Engineer: The target is the antitoxin VapB2 from Mycobacterium tuberculosis: MSDVLIRDIPDDVLASLDAIAARLGLSRTEYIRRRLAQDAQTARVTVTAADLRRLRGAVAGLGDPELMRQAWR

Our starting antibody Fv is: VH: QVQLVQSGAEVKKPGASVKVSCKASGYTFTSALMHWVRQAPGQGLEWIGYILIKYGLTYYNQKFKNRVTMTRDTSTSTAYMELSRLRSEDTAVYYCARQKIPDGDEYPRDIIWGQGTTLTVSS VL: DIQMTQSPSSLSASVGDRVTITCKASQSVYLLGLNALNWYQQKPGKAPKLLIYAASNLQSGVPSRFSGSGSGTDFTLTISPVQAEDFATYYCQQIVDEPITFGAGTKLELK

Modelled complex:
Amino acid sequence: MSDVLIRDIPDDVLASLDAIAARLGLSRTEYIRRRLAQDAQTARVTVTAADLRRLRGAVAGLGDPELMRQAWR
Amino acid sequence: QVQLVQSGAEVKKPGASVKVSCKASGYTFTSALMHWVRQAPGQGLEWIGYILIKYGLTYYNQKFKNRVTMTRDTSTSTAYMELSRLRSEDTAVYYCARQKIPDGDEYPRDIIWGQGTTLTVSS
Amino acid sequence: DIQMTQSPSSLSASVGDRVTITCKASQSVYLLGLNALNWYQQKPGKAPKLLIYAASNLQSGVPSRFSGSGSGTDFTLTISPVQAEDFATYYCQQIVDEPITFGAGTKLELK
Repeated sequence: MSDVLIRDIPDDVLASLDAIAARLGLSRTEYIRRRLAQDAQTARVTVTAADLRRLRGAVAGLGDPELMRQAWR
Repeated sequence: QVQLVQSGAEVKKPGASVKVSCKASGYTFTSALMHWVRQAPGQGLEWIGYILIKYGLTYYNQKFKNRVTMTRDTSTSTAYMELSRLRSEDTAVYYCARQKIPDGDEYPRDIIWGQGTTLTVSS
Repeated sequence: DIQMTQSPSSLSASVGDRVTITCKASQSVYLLGLNALNWYQQKPGKAPKLLIYAASNLQSGVPSRFSGSGSGTDFTLTISPVQAEDFATYYCQQIVDEPITFGAGTKLELK
């Protein structure tokens, strides 16, 4: 098992992730772990700081949780 | 011990507004989601929305989007739900329910409910 | 919106019986390796009480005579054996998508 430190995540992105994790009954860490695993399984792209910056761009319309979920399907 | 204490019963006429309060104690108020759920007499449960307390971010069931406002006051540890343009079908018991936001590896399985607030809308 | 269809709407049982309540979702409630489906118990004049989370996991303090099963769209709550305190209304709830939705409820009554 490896640890990764990701710096400079926008507060609004973390708030959105925490809301989704809470709704699903998951910890923040477990939610992120499951998202990383799903992305690695369905795509060739390794999750990096660059991928999280693209995620930040995708959640710029933060009034739409369905858009956020669709971006990660 | 975690408690959610809601404001008392309300009687309103059609067209009015109601604001229900939910005072929290026994936990860090800002580390939670607050849901609002209603139940009409003899009917099932209906989710109204939630507020992410730390940031004041709200997510409403589209059925209520133009009529509901959820707010909070972190200085009094109190959440509020306001419903406007009331109709007789808004007659229901309104519940607040707290869901803990995750902290590290902790799993937030606990959900704590308020006692309910009865709203009667009648002419 | 995901519709949750419970059946039956009511049933009668005696203490000691085995009862089964079903819940069908109009779309899969499977997300990120879990079935985002809860079961609640509600007694008259009281707030709902969480019994089962993630389709099959027993909430702390809930007796083992309650169990949940199913996946995807089809779910079952089983009570065996029914006890006197189990006469109540039961709701399934999906939390996979917003709006969060509940089944219409199943009232379990003493025969």

Where does it sit?

Analyst: On a mostly helical stretch from A15 to Q38, including the G25 to S27 loop. Numbering is sequential along each chain; antibody residues are marked heavy or light, and unmarked ones are the target's. All structures and outcomes here are predictions, untested by experiment.

Engineer: Call the best design so far the template. My colleague thinks heavy Y107→I binds more poorly than the start. Does it?

Analyst: No, predicted binding is comparable. The tyrosine only grazes G25 and L26, so there seems little to lose, though the isoleucine's placement is uncertain. The start remains the template.

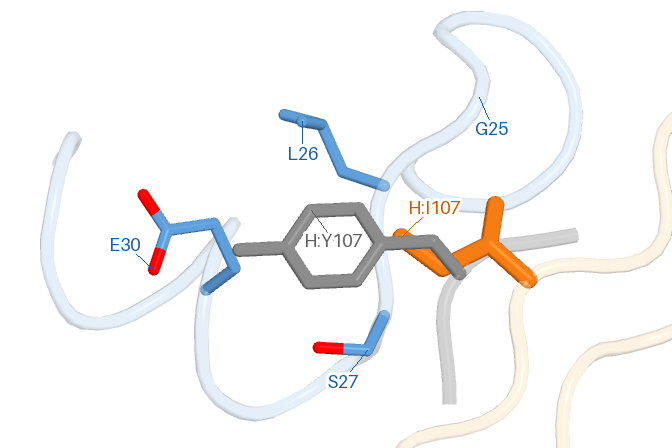
Heavy Y107→I near G25, L26, S27 and E30, with the old side chain gray, the new one orange and target residues blue. Throughout, dashed lines are the polar contacts of just the one model drawn; the text counts only contacts that most of the models share.

Engineer: Say whether heavy D105→H with light E98→V raises binding.

Analyst: It doesn't; modelled binding is flat, and neither swap stays. The histidine finds no steady partner, and the valine lies against R23 without glutamate's salt bridge. The pose shifts, and new contacts, including heavy Q99 with R23, may compensate.

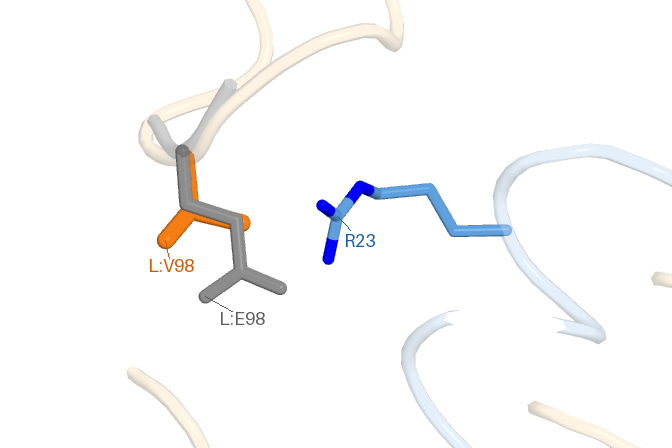
Light E98→V beside R23, with the old binder laid onto the new pose.

Engineer: Say we introduce heavy Y107→I and light A36→F. Gain, loss or no real change?

Analyst: A predicted gain, and this design becomes the template. Alanine hardly reaches L24, whereas phenylalanine packs against it. The isoleucine has no steady contact and changes little alone, so the ring covering a hydrophobic leucine is the likely cause.

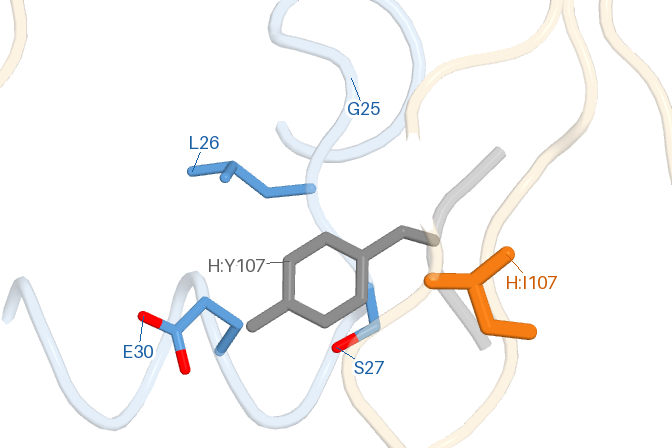
Heavy Y107→I near G25, L26, S27 and E30.

Engineer: Is my colleague right that heavy Y55→N with light V96→E weakens binding?

Analyst: Yes, slightly, in the prediction, so the template stands. Asparagine gives up tyrosine's packing on A15 and D18 and its hydrogen bond to D18. The glutamate adds salt bridges to R69 and R73, apparently without repaying that loss.

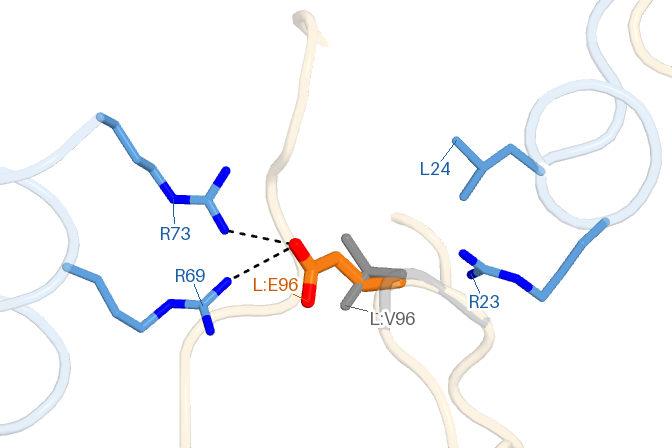
Light V96→E with R23, L24, R69 and R73.

Engineer: Do heavy D103→T, heavy P108→T and light L31→F raise binding?

Analyst: They do, by a large predicted margin, and all three enter the template. The phenylalanine rests against L24, which leucine only brushed, while the threonines merely skim S27 and G25. A second ring on L24 is a plausible reason, but the swaps arrive together and share the credit.

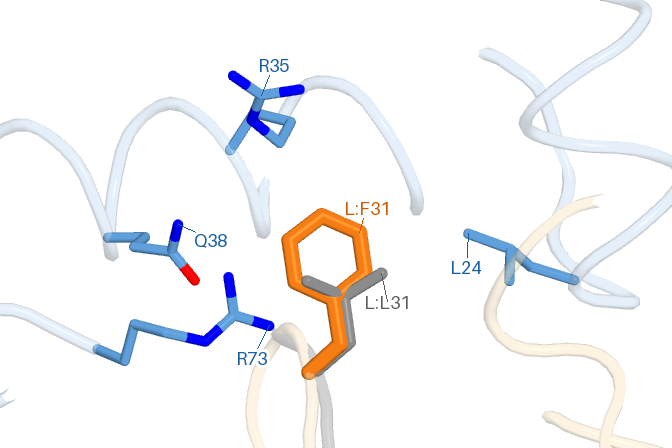
Light L31→F with L24, R35, Q38 and R73.

Engineer: Suppose we add light L34→E. Better, worse or level?

Analyst: Level, as computed, so leucine stays. Packing against R34 becomes a salt bridge with it. The charge pair may only offset the lost packing and the cost of taking glutamate out of water.

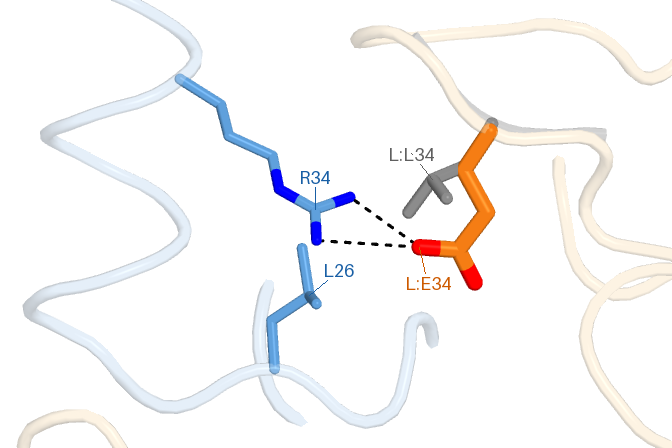
Light L34→E beside L26 and R34.

Engineer: My colleague expects poorer binding from heavy Y59→W, heavy P102→Y and light L32→F. Your opinion?

Analyst: Your colleague is right: predicted binding is far weaker, and we keep the template. There, heavy Y59 meets A19, heavy P102 meets G25 and L26, and light L32 nestles among Y31, R34, R35 and Q38. None of the larger replacements can be placed reliably. Crowding is possible, but no single swap can be blamed.

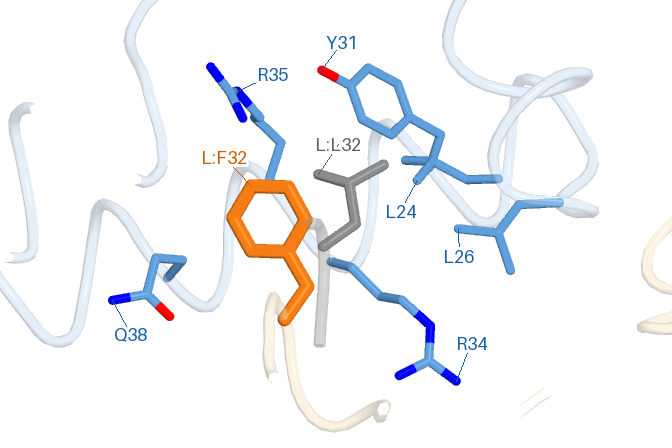
Light L32→F among Y31, R34, R35 and Q38.

Engineer: Tell me whether light F36→L improves binding.

Analyst: It doesn't; it lowers predicted binding, so phenylalanine stays. Leucine scarcely reaches L24 here, and light L32 loses contact with Q38. This suggests that a hydrophobic side chain helps only if it actually reaches L24.

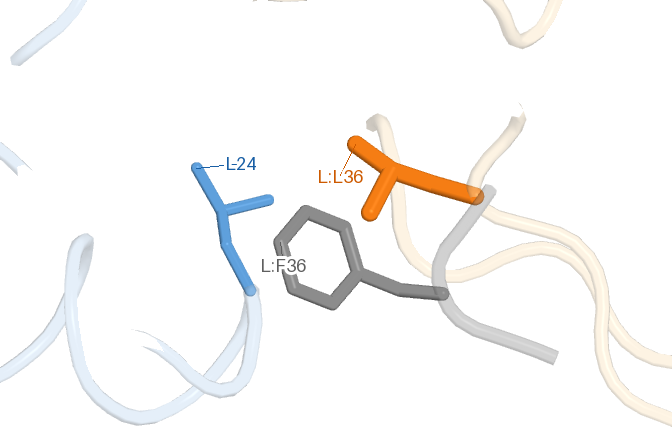
Light F36→L beside L24.

Engineer: Say we make heavy R109→M. Gain, loss or neither?

Analyst: A computed gain, giving a new template. Arginine's hydrogen bond to the R23 backbone goes, and methionine only brushes L24 and G25. However, heavy T108 gains a backbone-to-backbone hydrogen bond with G25, heavy I107 packs on G25, and heavy K54 no longer sits near the similarly charged R28. The benefit seems indirect, perhaps from a better-seated heavy CDR3 loop.

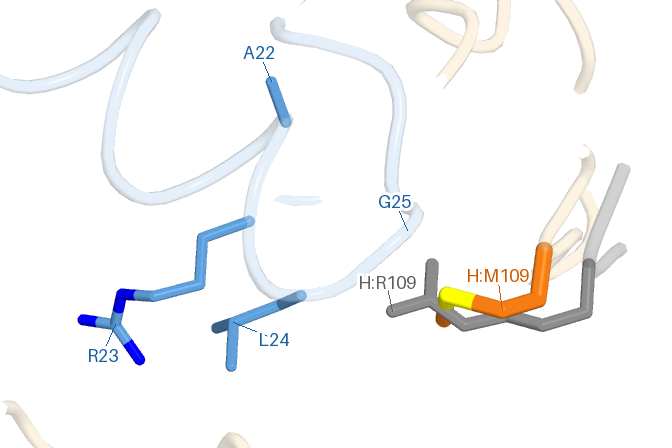
Heavy R109→M with A22, R23, L24 and G25.

Engineer: Is it true that light F31→L, light F36→A and light E98→V bind more poorly than the template?

Analyst: Yes, that is the prediction, so none stays. Leucine still meets L24, but alanine falls short of it, and valine cannot form the salt bridge to R23. Both thinner packing and the missing charge may contribute.

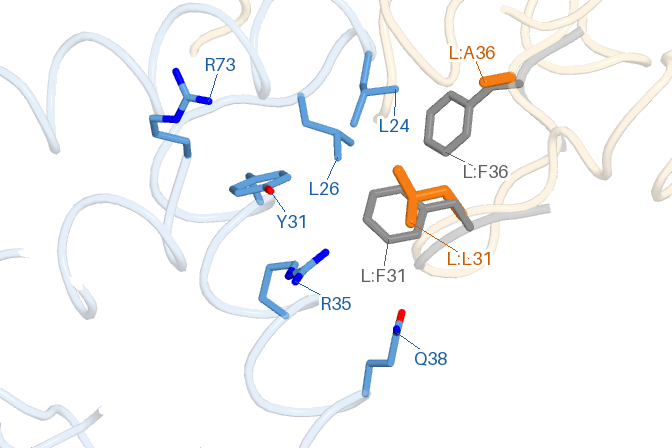
Light F31→L and light F36→A with L24, L26, Y31 and R35.

Engineer: Does combining heavy L33→F, heavy T103→H and heavy E106→N raise binding?

Analyst: No, modelled binding falls, and the template holds. The ring lies on A19 and A22, where leucine covered A22 and R23. The other two positions remain at the fringe of S27 and G25. Losing that R23 packing may matter, but the contacts give no clear cause.

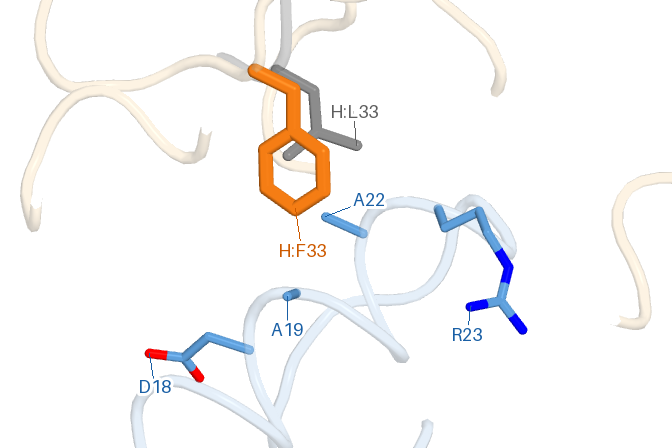
Heavy L33→F with D18, A19, A22 and R23.

Engineer: Suppose we build in heavy G104→M and heavy I107→A. Up, down or unchanged?

Analyst: Down, by prediction, so neither is kept. Methionine preserves glycine's backbone hydrogen bond to S27, while alanine loses most of isoleucine's contact with G25 and L26. That could explain it, as could losing glycine's backbone freedom.

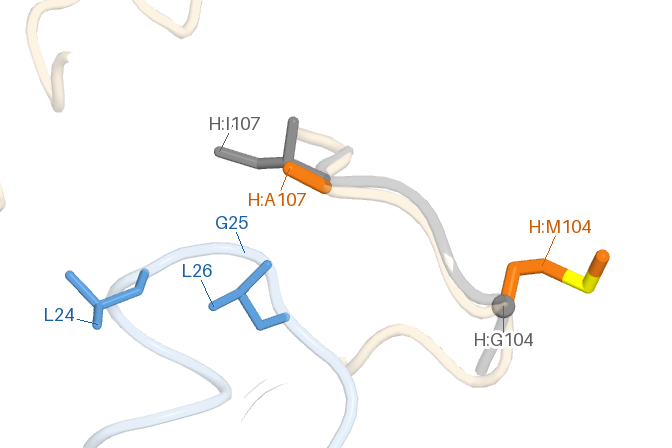
Heavy I107→A and heavy G104→M near L24, G25 and L26.

Engineer: My colleague suspects light F31→L with light E98→V weakens binding. Do you agree?

Analyst: Yes, expected binding is weaker, and the template stays. Leucine only skims L24, and valine touches R23 without a salt bridge. Since an earlier design tolerates that valine, the lost ring is a reasonable suspect, although that design has a different pose.

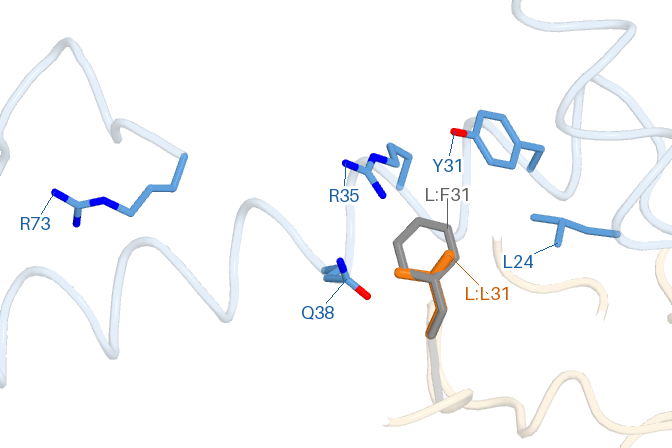
Light F31→L with L24, Y31, R35 and Q38.

Engineer: Say whether light F36→A, light I95→T and light E98→V strengthen binding.

Analyst: They don't; computed binding drops, and all are set aside. Threonine adds a hydrogen bond to the R23 backbone, but two side chains stop packing on L24 and the R23 salt bridge disappears. The new bond apparently cannot cover those losses.

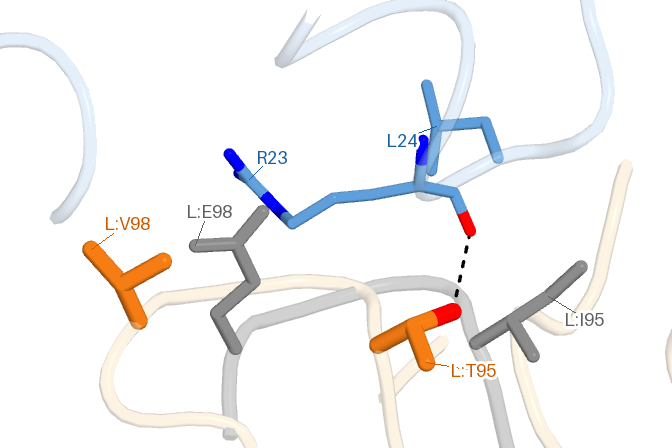
Light I95→T and light E98→V beside R23 and L24.

Engineer: Take heavy D105→P, heavy I107→P and light F36→L. Gain, loss or no real change?

Analyst: No real change is predicted, so the template remains. Removing the aspartate loses a salt bridge to R33 but also a likely repulsion from E30, and these may cancel. Heavy P107 keeps contact with L26. The leucine does pack on L24 in this design, which may be why it is tolerated here.

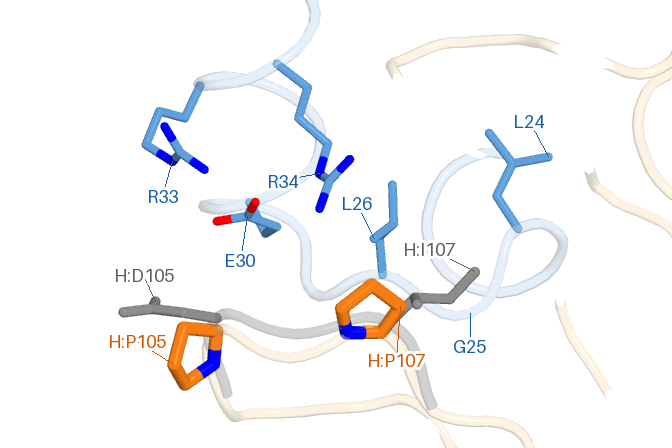
Heavy I107→P and heavy D105→P with G25, L26, E30 and R33.

Engineer: Which design ranks highest overall?

Analyst: The one carrying heavy D103→T, heavy Y107→I, heavy P108→T, heavy R109→M, light L31→F and light A36→F. It is predicted to bind far better than the start, with a confidently modelled interface.

Its sequence is: VH: QVQLVQSGAEVKKPGASVKVSCKASGYTFTSALMHWVRQAPGQGLEWIGYILIKYGLTYYNQKFKNRVTMTRDTSTSTAYMELSRLRSEDTAVYYCARQKIPTGDEITMDIIWGQGTTLTVSS VL: DIQMTQSPSSLSASVGDRVTITCKASQSVYFLGLNFLNWYQQKPGKAPKLLIYAASNLQSGVPSRFSGSGSGTDFTLTISPVQAEDFATYYCQQIVDEPITFGAGTKLELK

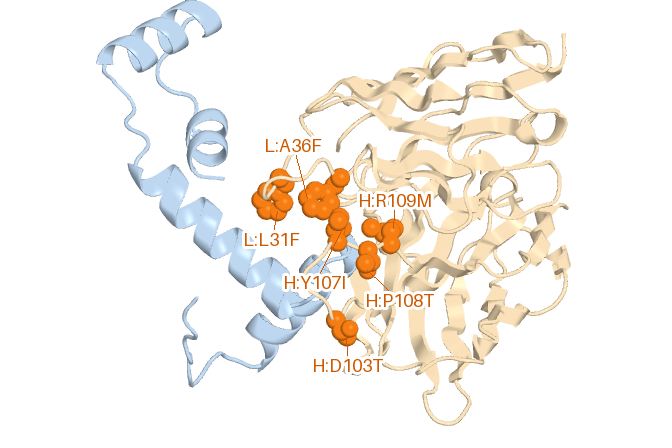
The whole final complex, with the target pale blue, the binder pale orange and side chains that differ from the start as orange spheres.

Engineer: So what does this target want from a binder?

Analyst: The predictions favor hydrophobic cover for L24, most dependably from phenylalanines at light 31 and 36, alongside light I95. Next door, R23 takes packing from heavy L33, heavy Y50 and light I100, hydrogen bonds from the light CDR3 backbone, and a salt bridge from light E98, whose separate value is unresolved.

They also favor a heavy CDR3 lying closely along G25 to S27, with backbone hydrogen bonds from heavy G104 and heavy T108, compact nonpolar packing at heavy 102 and 107, and methionine over arginine at heavy 109. Light L32 and heavy Y55 hold the flanking helices.

They argue against uncovering L24, or enlarging heavy 59, heavy 102 and light 32 together. Added salt bridges bring no predicted gain in these designs, so avoid giving up close packing to make one.